Mutating a nanobody against S-adenosylmethionine decarboxylase

The target, a bacterial S-adenosylmethionine decarboxylase proenzyme: MKALGRQLVVELWGCERNLNEPEEIRRALQEAVDRANATGLDIQVHTFNPHGVSGVAVIAESHISLHTWPELEYVALDVFTCGDKAIPEAAVEVFRELFRPQRVEVLEIKRGIQL

The starting nanobody (VHH): EVQLVESGGGLVQPGGSLRLSCAASGFTSDDLPSYWVRQAPGKGLEWVATINWDGDVTYYVDSVKGRFTISRDNAKKSLYLQMNSLRAEDTAVYYCARYDYSDSDNPDVYPIQYYRGQGTLVTVSS

Modelled complex:
Amino acid sequence: MKALGRQLVVELWGCERNLNEPEEIRRALQEAVDRANATGLDIQVHTFNPHGVSGVAVIAESHISLHTWPELEYVALDVFTCGDKAIPEAAVEVFRELFRPQRVEVLEIKRGIQL
Amino acid sequence: EVQLVESGGGLVQPGGSLRLSCAASGFTSDDLPSYWVRQAPGKGLEWVATINWDGDVTYYVDSVKGRFTISRDNAKKSLYLQMNSLRAEDTAVYYCARYDYSDSDNPDVYPIQYYRGQGTLVTVSS
Repeated sequence: MKALGRQLVVELWGCERNLNEPEEIRRALQEAVDRANATGLDIQVHTFNPHGVSGVAVIAESHISLHTWPELEYVALDVFTCGDKAIPEAAVEVFRELFRPQRVEVLEIKRGIQL
Repeated sequence: EVQLVESGGGLVQPGGSLRLSCAASGFTSDDLPSYWVRQAPGKGLEWVATINWDGDVTYYVDSVKGRFTISRDNAKKSLYLQMNSLRAEDTAVYYCARYDYSDSDNPDVYPIQYYRGQGTLVTVSS
């Protein structure tokens, strides 16, 4: 594995709860950083009218971000981590627990592949 | 062809210990993390513990910290959960879970699938 980072692109469909709960999402971003074995630098969460939440955790050399569409029961989640001790899949599990999706698709993109 | 098979559950008194095992086969990669989750009667799934691919990073839900130890043996393709000082609230079906890469026609994209076994029952009762 010769990549600088792993980026998990995650689709959460049929989400049952918490898509319009900014404080729950903020707490989940902190837990996701911790469980992914990452170092958090800042967390920003914004709400939209009439609903929807965007959240970003800035972590050392990386990030976790999400956008919710409560009207579609859908969340787009991006988990980018660097280093071989990070566990980005654990961040996905935090949001699986928070949103209770019926269907989850996970794709990994390896970033910074050196030829 | 992917299989996860848990074992080691049973009836135990409060304060007792059990060691759960999970045998994995059919996986294409050893370099993804593994988990224990549990489901108490009438409740949803609860994450219990995570271990990274080489075993040197572990995390636990607060309710089991200091009592449970997750470990893995990649040569034997096995995952373990040592459970000490068991309490009645630890009664649950315990599942091992992990991710694996799946096939893709696109060499730049690595689809990842989540797998969970059938579980092993742990009952903590006097």

The site spans helices, loops and strands. The binder's CDR1 and CDR2 loops cover target D34, R35, N37 and the stretch from D84 to E93, with several side chains gathered around target I87. CDR3 reaches target E89, E93 and R96, then follows the target strand from V106 to K110, pairing with it backbone to backbone. Numbering is sequential along each chain, with no antibody scheme applied.

Nothing here has been measured: every structure and every effect on binding is a model's prediction. Each round mutates the running best and is compared with it.

1. Q: Tighter or looser binding after I112L? A: Tighter, by prediction. This CDR3 residue keeps its backbone hydrogen bond with target V106 and still rests against that side chain, but leucine trades isoleucine's contact with target E108 for one with target L8. Branching farther from the backbone probably helps it reach this better-matched, hydrophobic partner. I112L joins the running best.

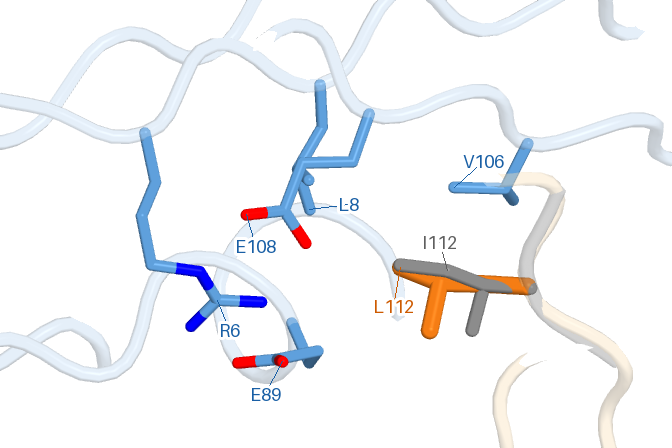
I112L near target L8, V106 and E108, with the old side chain in gray, the new one in orange and target residues in blue. The close-ups each come from a single predicted structure, whose polar contacts are dashed; only those that persist from model to model count as bonds in the text.

2. Q: Quick sanity check on Y35T, S104D and P107G: gain, loss, or wash? A: A large predicted loss. In CDR1, Y35 lies against target E89, A90 and E93 and hydrogen-bonds to the A90 backbone, while S104 and P107 in CDR3 have no steady target partner. The variant cannot be placed reliably on the target, so there are no new contacts to read and no single mutation to blame. All three are dropped.

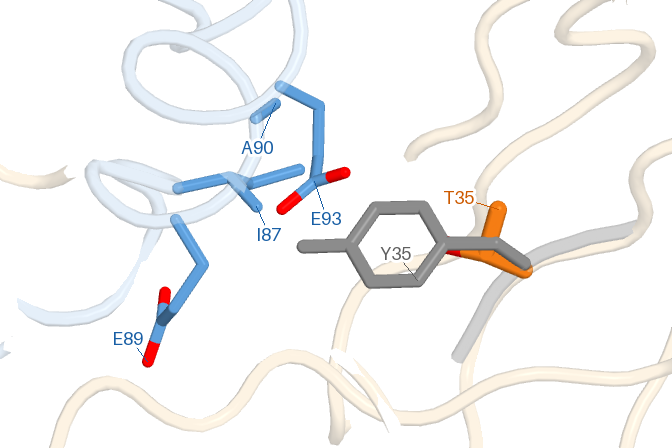
Y35T laid onto the earlier design's pose, beside target I87, E89, A90 and E93.

3. Q: For binding to the target, is the Y59F, Y101F and P111L variant an upgrade or a downgrade? A: A steep downgrade, as modelled. The phenylalanines lack the hydroxyls available for hydrogen bonds from Y59 in CDR2 to target D34 and N37, and from Y101 in CDR3 to target E108. P111L replaces a rigid CDR3 residue that leans on target L107. Any of these could matter, and no trustworthy pose emerges to separate them. The running best stands.

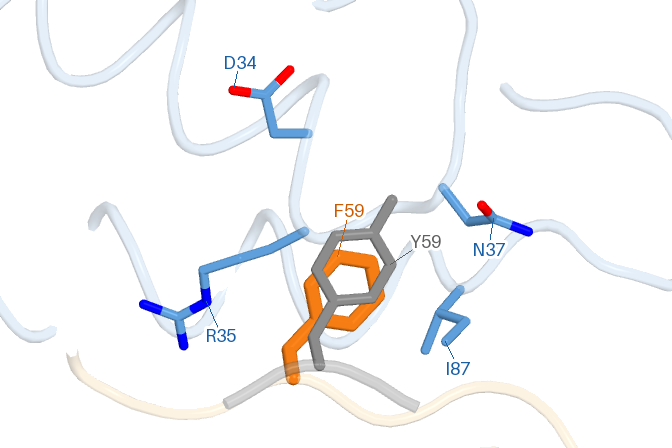
Y59F with target D34, R35, N37 and I87.

4. Q: Tighter or looser after N106D, D108Y and Y110R in CDR3? A: Predicted to be tighter. Binder D108 only grazes target E108, a like charge, whereas Y108 forms a backbone hydrogen bond with target K110 and sits against target I113. Binder R110 keeps the backbone bond to target E108 and replaces tyrosine's packing with a salt bridge to it, though it also brings positive charge near target K110. Binder V109 gains contact with target I109, while position 106 still has no steady contact. Longer strand pairing and better charge matching plausibly help, but the credit belongs to the set. All three carry forward.

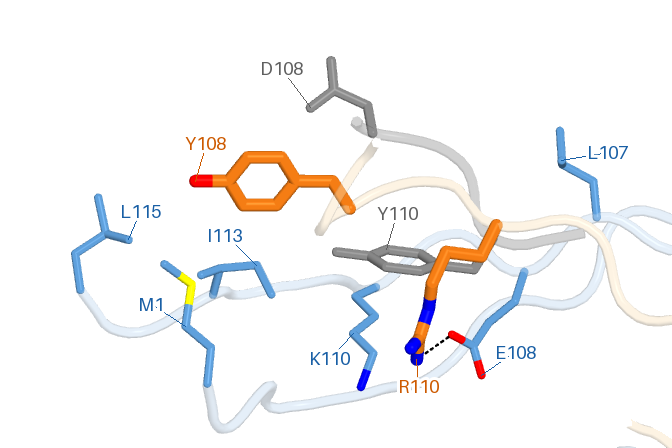
Y110R and D108Y with target M1, E108, K110 and I113.

5. Q: Quick check on P107G alone: gain, loss, or wash? A: A computed wash. Proline and glycine alike merely brush target K110 from this CDR3 position. Binder R110 loses its salt bridge with target E108 but also moves its charge away from target K110, so those effects may cancel. The running best keeps proline.

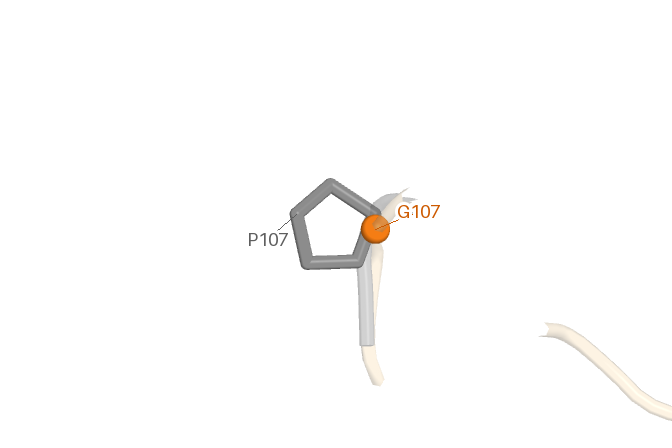
P107G, with no target residue close enough to draw.

6. Q: Is the L112Y variant an upgrade or a downgrade for binding? A: A major predicted downgrade. Tyrosine retains leucine's contacts with target L8, V106 and E108 and adds hydrogen bonds to target R6 and E89, while binder Y99 stops packing against target E93. The contacts alone hardly explain so large a drop. Perhaps the bigger, more polar ring crowds a spot that suits leucine, and its new bonds fail to repay the cost of displacing water. Leucine stays.

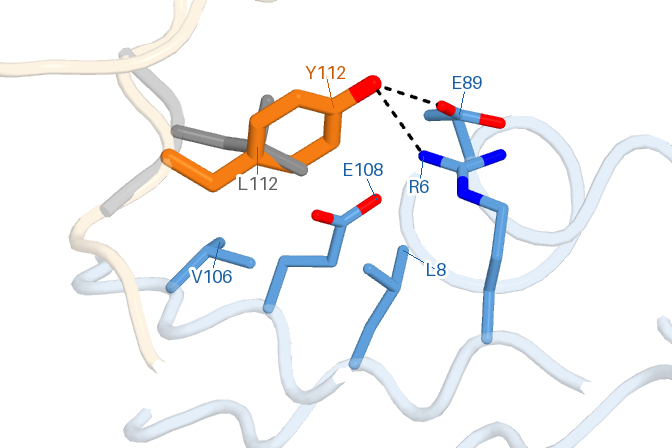
L112Y among target R6, L8, E89, V106 and E108.

7. Q: Tighter or looser binding after Y35T on its own? A: Tighter, the model says. Threonine gives up tyrosine's packing against target E89, A90 and E93 and its bond to the A90 backbone, with no steady contact in return. The contacts don't explain the gain, though a smaller residue might let its neighbours settle better. Round 2's loss therefore seems to involve the accompanying mutations or the earlier background. Y35T is kept.

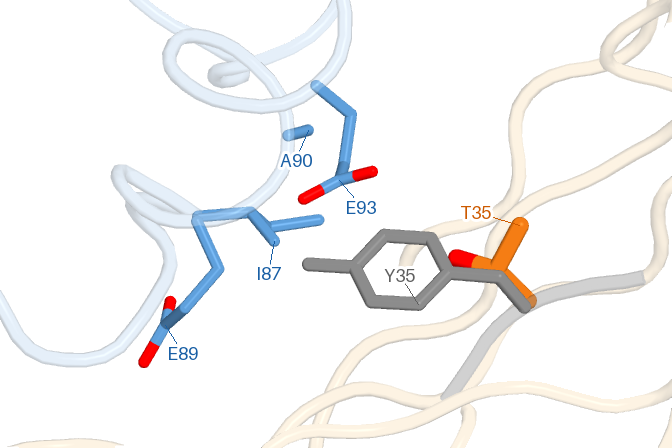
Y35T beside target I87, E89, A90 and E93.

8. Q: Gain, loss, or wash for D56S, V109I and Y114P? A: A heavy loss in predicted binding. D56S removes the CDR2 charge that pairs with target K85, and V109I enlarges a CDR3 side chain touching target L107 and I109. Y114P takes away a CDR3 ring lying on target E93 and R96, and proline also restricts the backbone. With no dependable pose for the variant, the cause stays open. None is retained.

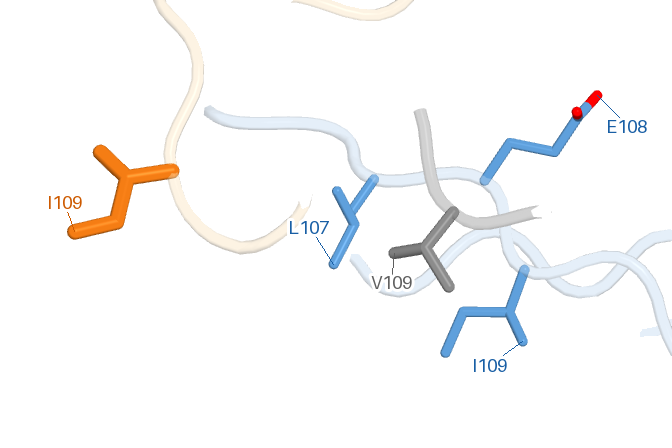
V109I laid onto the earlier design's pose, near target L107, E108 and I109.

9. Q: Is Y59F by itself an upgrade or a downgrade? A: Neither; it is modelled as a sideways move. The hydrogen bonds to target N37 and the D34 backbone disappear, but the ring stays against both residues and adds target R35 and I87. Nearby, binder T50 loses touch with target I87, and binder V57 with target K85. New packing may offset those losses, and the hydroxyl looks dispensable. The running best keeps Y59.

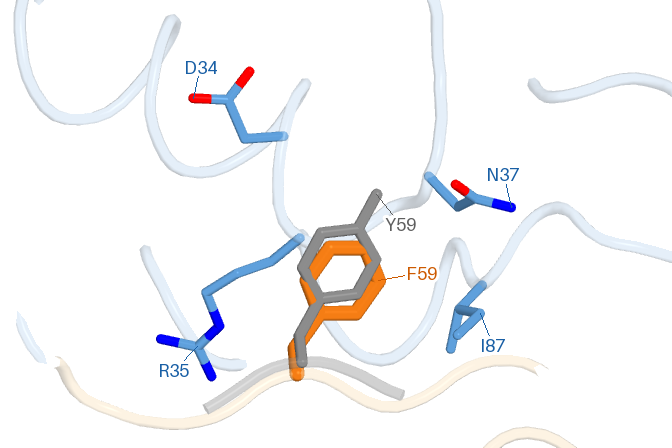
Y59F alongside target D34, R35, N37 and I87.

10. Q: Tighter or looser after P33D, N52Y and Y108I? A: Much looser, by prediction. In CDR1, P33 nestles against target I87 and E89, and aspartate there puts a negative charge beside that glutamate. In CDR2, Y52 keeps asparagine's contact with target I87, adds K85 and bonds to the D84 backbone, while binder W53 and Y59 lose their bonds to the target backbone. Binder I108 preserves the strand pairing but loses target M1. Repulsion and CDR2 crowding are both plausible, though neither is isolated. The set is discarded.

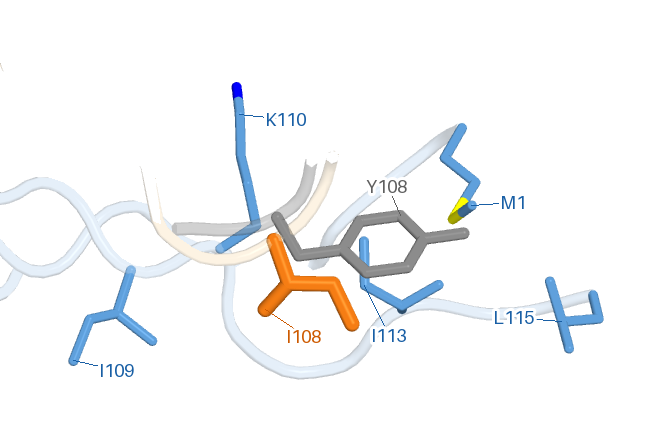
Y108I near target M1, K110 and I113.

11. Q: Quick sanity check on D56P: gain, loss, or wash? A: A predicted loss. Aspartate lies against target K85 and forms a salt bridge with it, whereas proline makes no lasting contact. Binder T50 also comes off target I87, and binder W53 and Y59 lose their bonds to the backbone of target D84 and D34. That spread suggests proline distorts CDR2 as well as removing a useful charge. D56 stays.

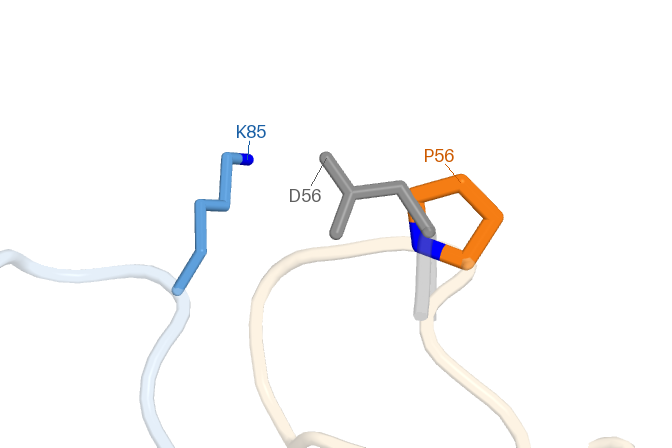
D56P with target K85.

12. Q: For binding to the target, is V109I alone an upgrade or a downgrade? A: Neither; the prediction hardly moves. Both side chains touch target L107 and I109, so the extra carbon finds no new partner. This points to D56S, Y114P or the combination as the trouble in round 8. Valine remains.

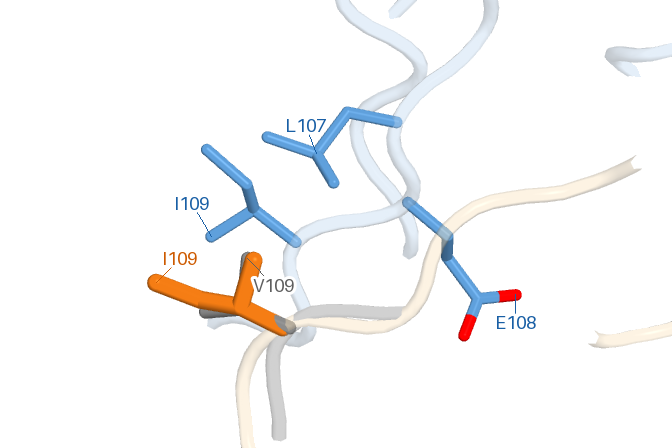
V109I beside target L107, E108 and I109.

13. Q: Tighter or looser binding after P111D? A: Far looser, as computed. Binder P111 rests on target L107, between two CDR3 residues that pair with the target's backbone. The variant has no reliable placement, but a charge would be a poor match for that leucine, and proline may also hold the loop in shape. Round 3, which included P111L, is consistent with a need for proline without proving it. P111 is retained.

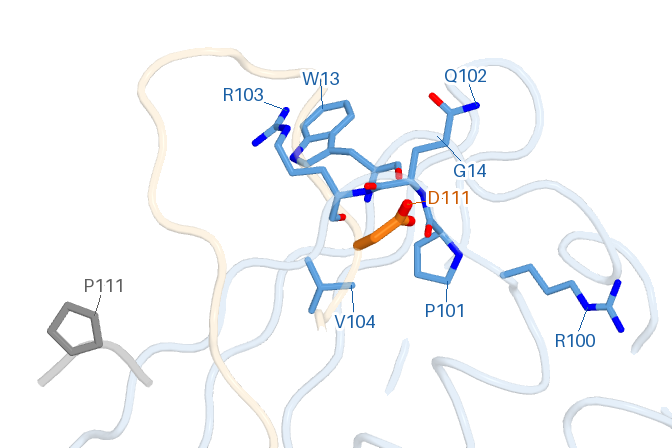
P111D laid onto the earlier design's pose, with target W13, G14 and R100 through V104.

14. Q: Gain, loss, or wash for L32T, P107G and V109I? A: A loss, the model predicts. In CDR1, L32 skims target R6 and E89, while threonine has no steady contact. Binder G107 grazes target K110, and binder I109 keeps target L107 but loses target I109. Binder Y101 switches its hydrogen bonding from target E108 to R6 and E89, and binder R110 ends up near the like charge of target R6. P107G and V109I were each neutral alone, so L32T or the combination is the likely cause. The running best is unchanged.

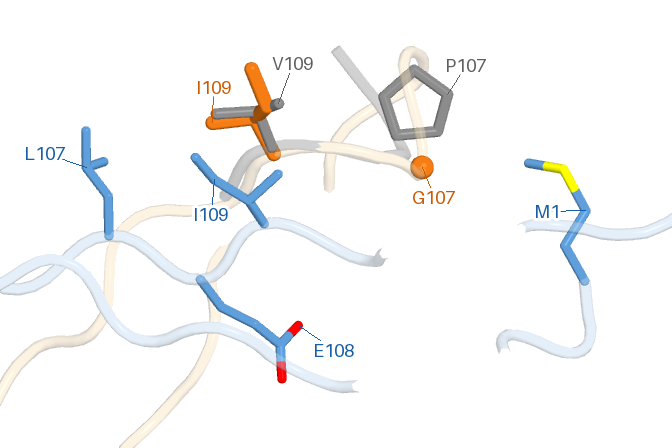
V109I and P107G with target M1, L107, E108 and I109.

15. Q: Is the N52D, D56W and Y99L variant an upgrade or a downgrade? A: A severe predicted downgrade. N52D introduces a charge where the binder meets hydrophobic target I87, and D56W replaces a salt-bridge partner of target K85 with a bulky ring. In CDR3, Y99 lies against target E89 and E93 and makes hydrogen bonds to E93 and R96 that a leucine side chain cannot. The pose is too uncertain to show which change matters most. All three are dropped.

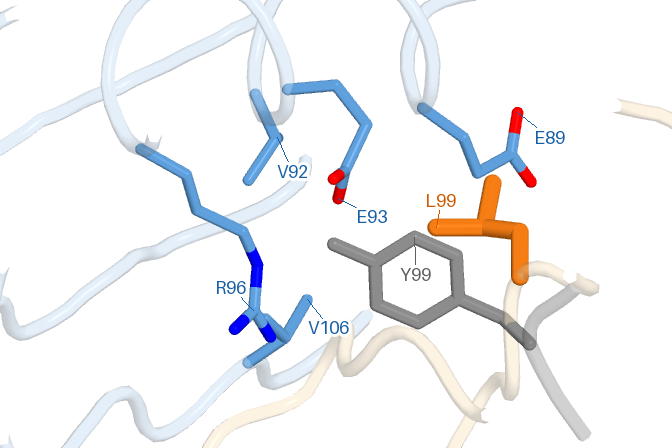
Y99L laid onto the earlier design's pose, near target E89, E93 and R96.

16. Q: Tighter or looser after Y108N? A: Neither, really, in the model. Asparagine loses tyrosine's contact with target M1 but keeps target I113 and the backbone bond to target K110, while binder Y59 picks up target R35. Tyrosine, isoleucine and asparagine all make that backbone bond, so pairing may matter more here than a ring. Y108 stays.

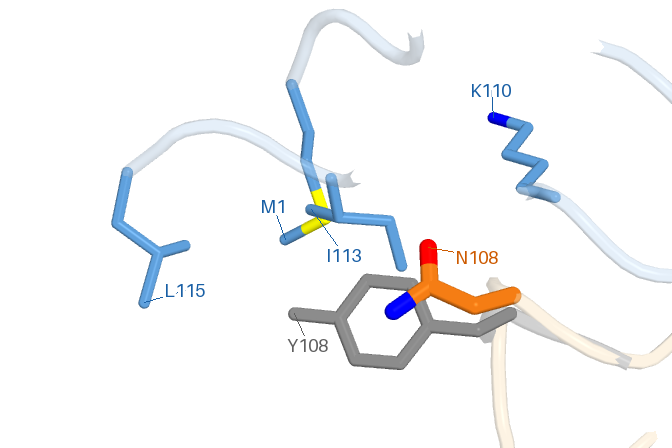
Y108N near target M1, K110, I113 and L115.

The overall best is the design from round 7, carrying Y35T, N106D, D108Y, Y110R and I112L. It is predicted to bind far better than the start, and its interface is modelled with confidence.

Its sequence: EVQLVESGGGLVQPGGSLRLSCAASGFTSDDLPSTWVRQAPGKGLEWVATINWDGDVTYYVDSVKGRFTISRDNAKKSLYLQMNSLRAEDTAVYYCARYDYSDSDDPYVRPLQYYRGQGTLVTVSS

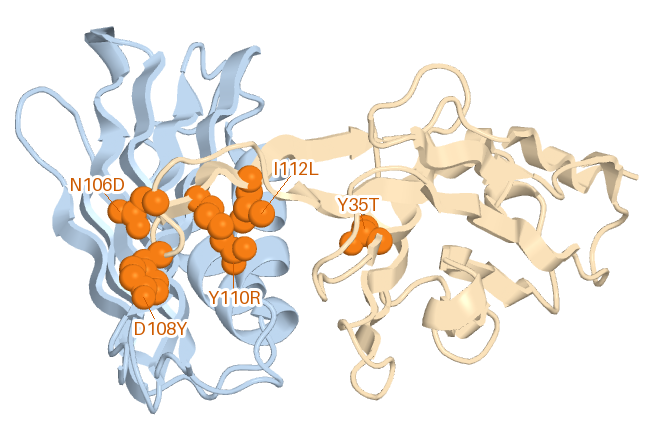
The whole final complex, with the target in pale blue, the binder in pale orange and side chains that differ from the start as orange spheres.

So what does this target want? The predictions favor a CDR3 that pairs with its strand, joining the backbones of binder 108, 110 and 112 to target K110, E108 and V106. Along that stretch of the binder they favor tyrosine or asparagine at 108, valine or isoleucine at 109, proline at 111 against target L107, and leucine at 112 reaching target L8. Arginine at 110 complements target E108, though it was only introduced in a group.

Elsewhere, the favored design surrounds target I87 with uncharged binder P33, T50, N52 and V57, and meets target K85 with acidic D54 and D56. Binder Y99 and Y114 cover target E93 and R96. Either tyrosine or phenylalanine serves at binder 59, and threonine beats tyrosine at 35.

The predictions argue against proline at binder 56, aspartate at 111 and tyrosine at 112 and, less certainly, against new acids beside target I87 and E89. They also caution against chasing contacts for their own sake: adding some at 112 goes with much weaker predicted binding, while shedding them at 35 goes with stronger.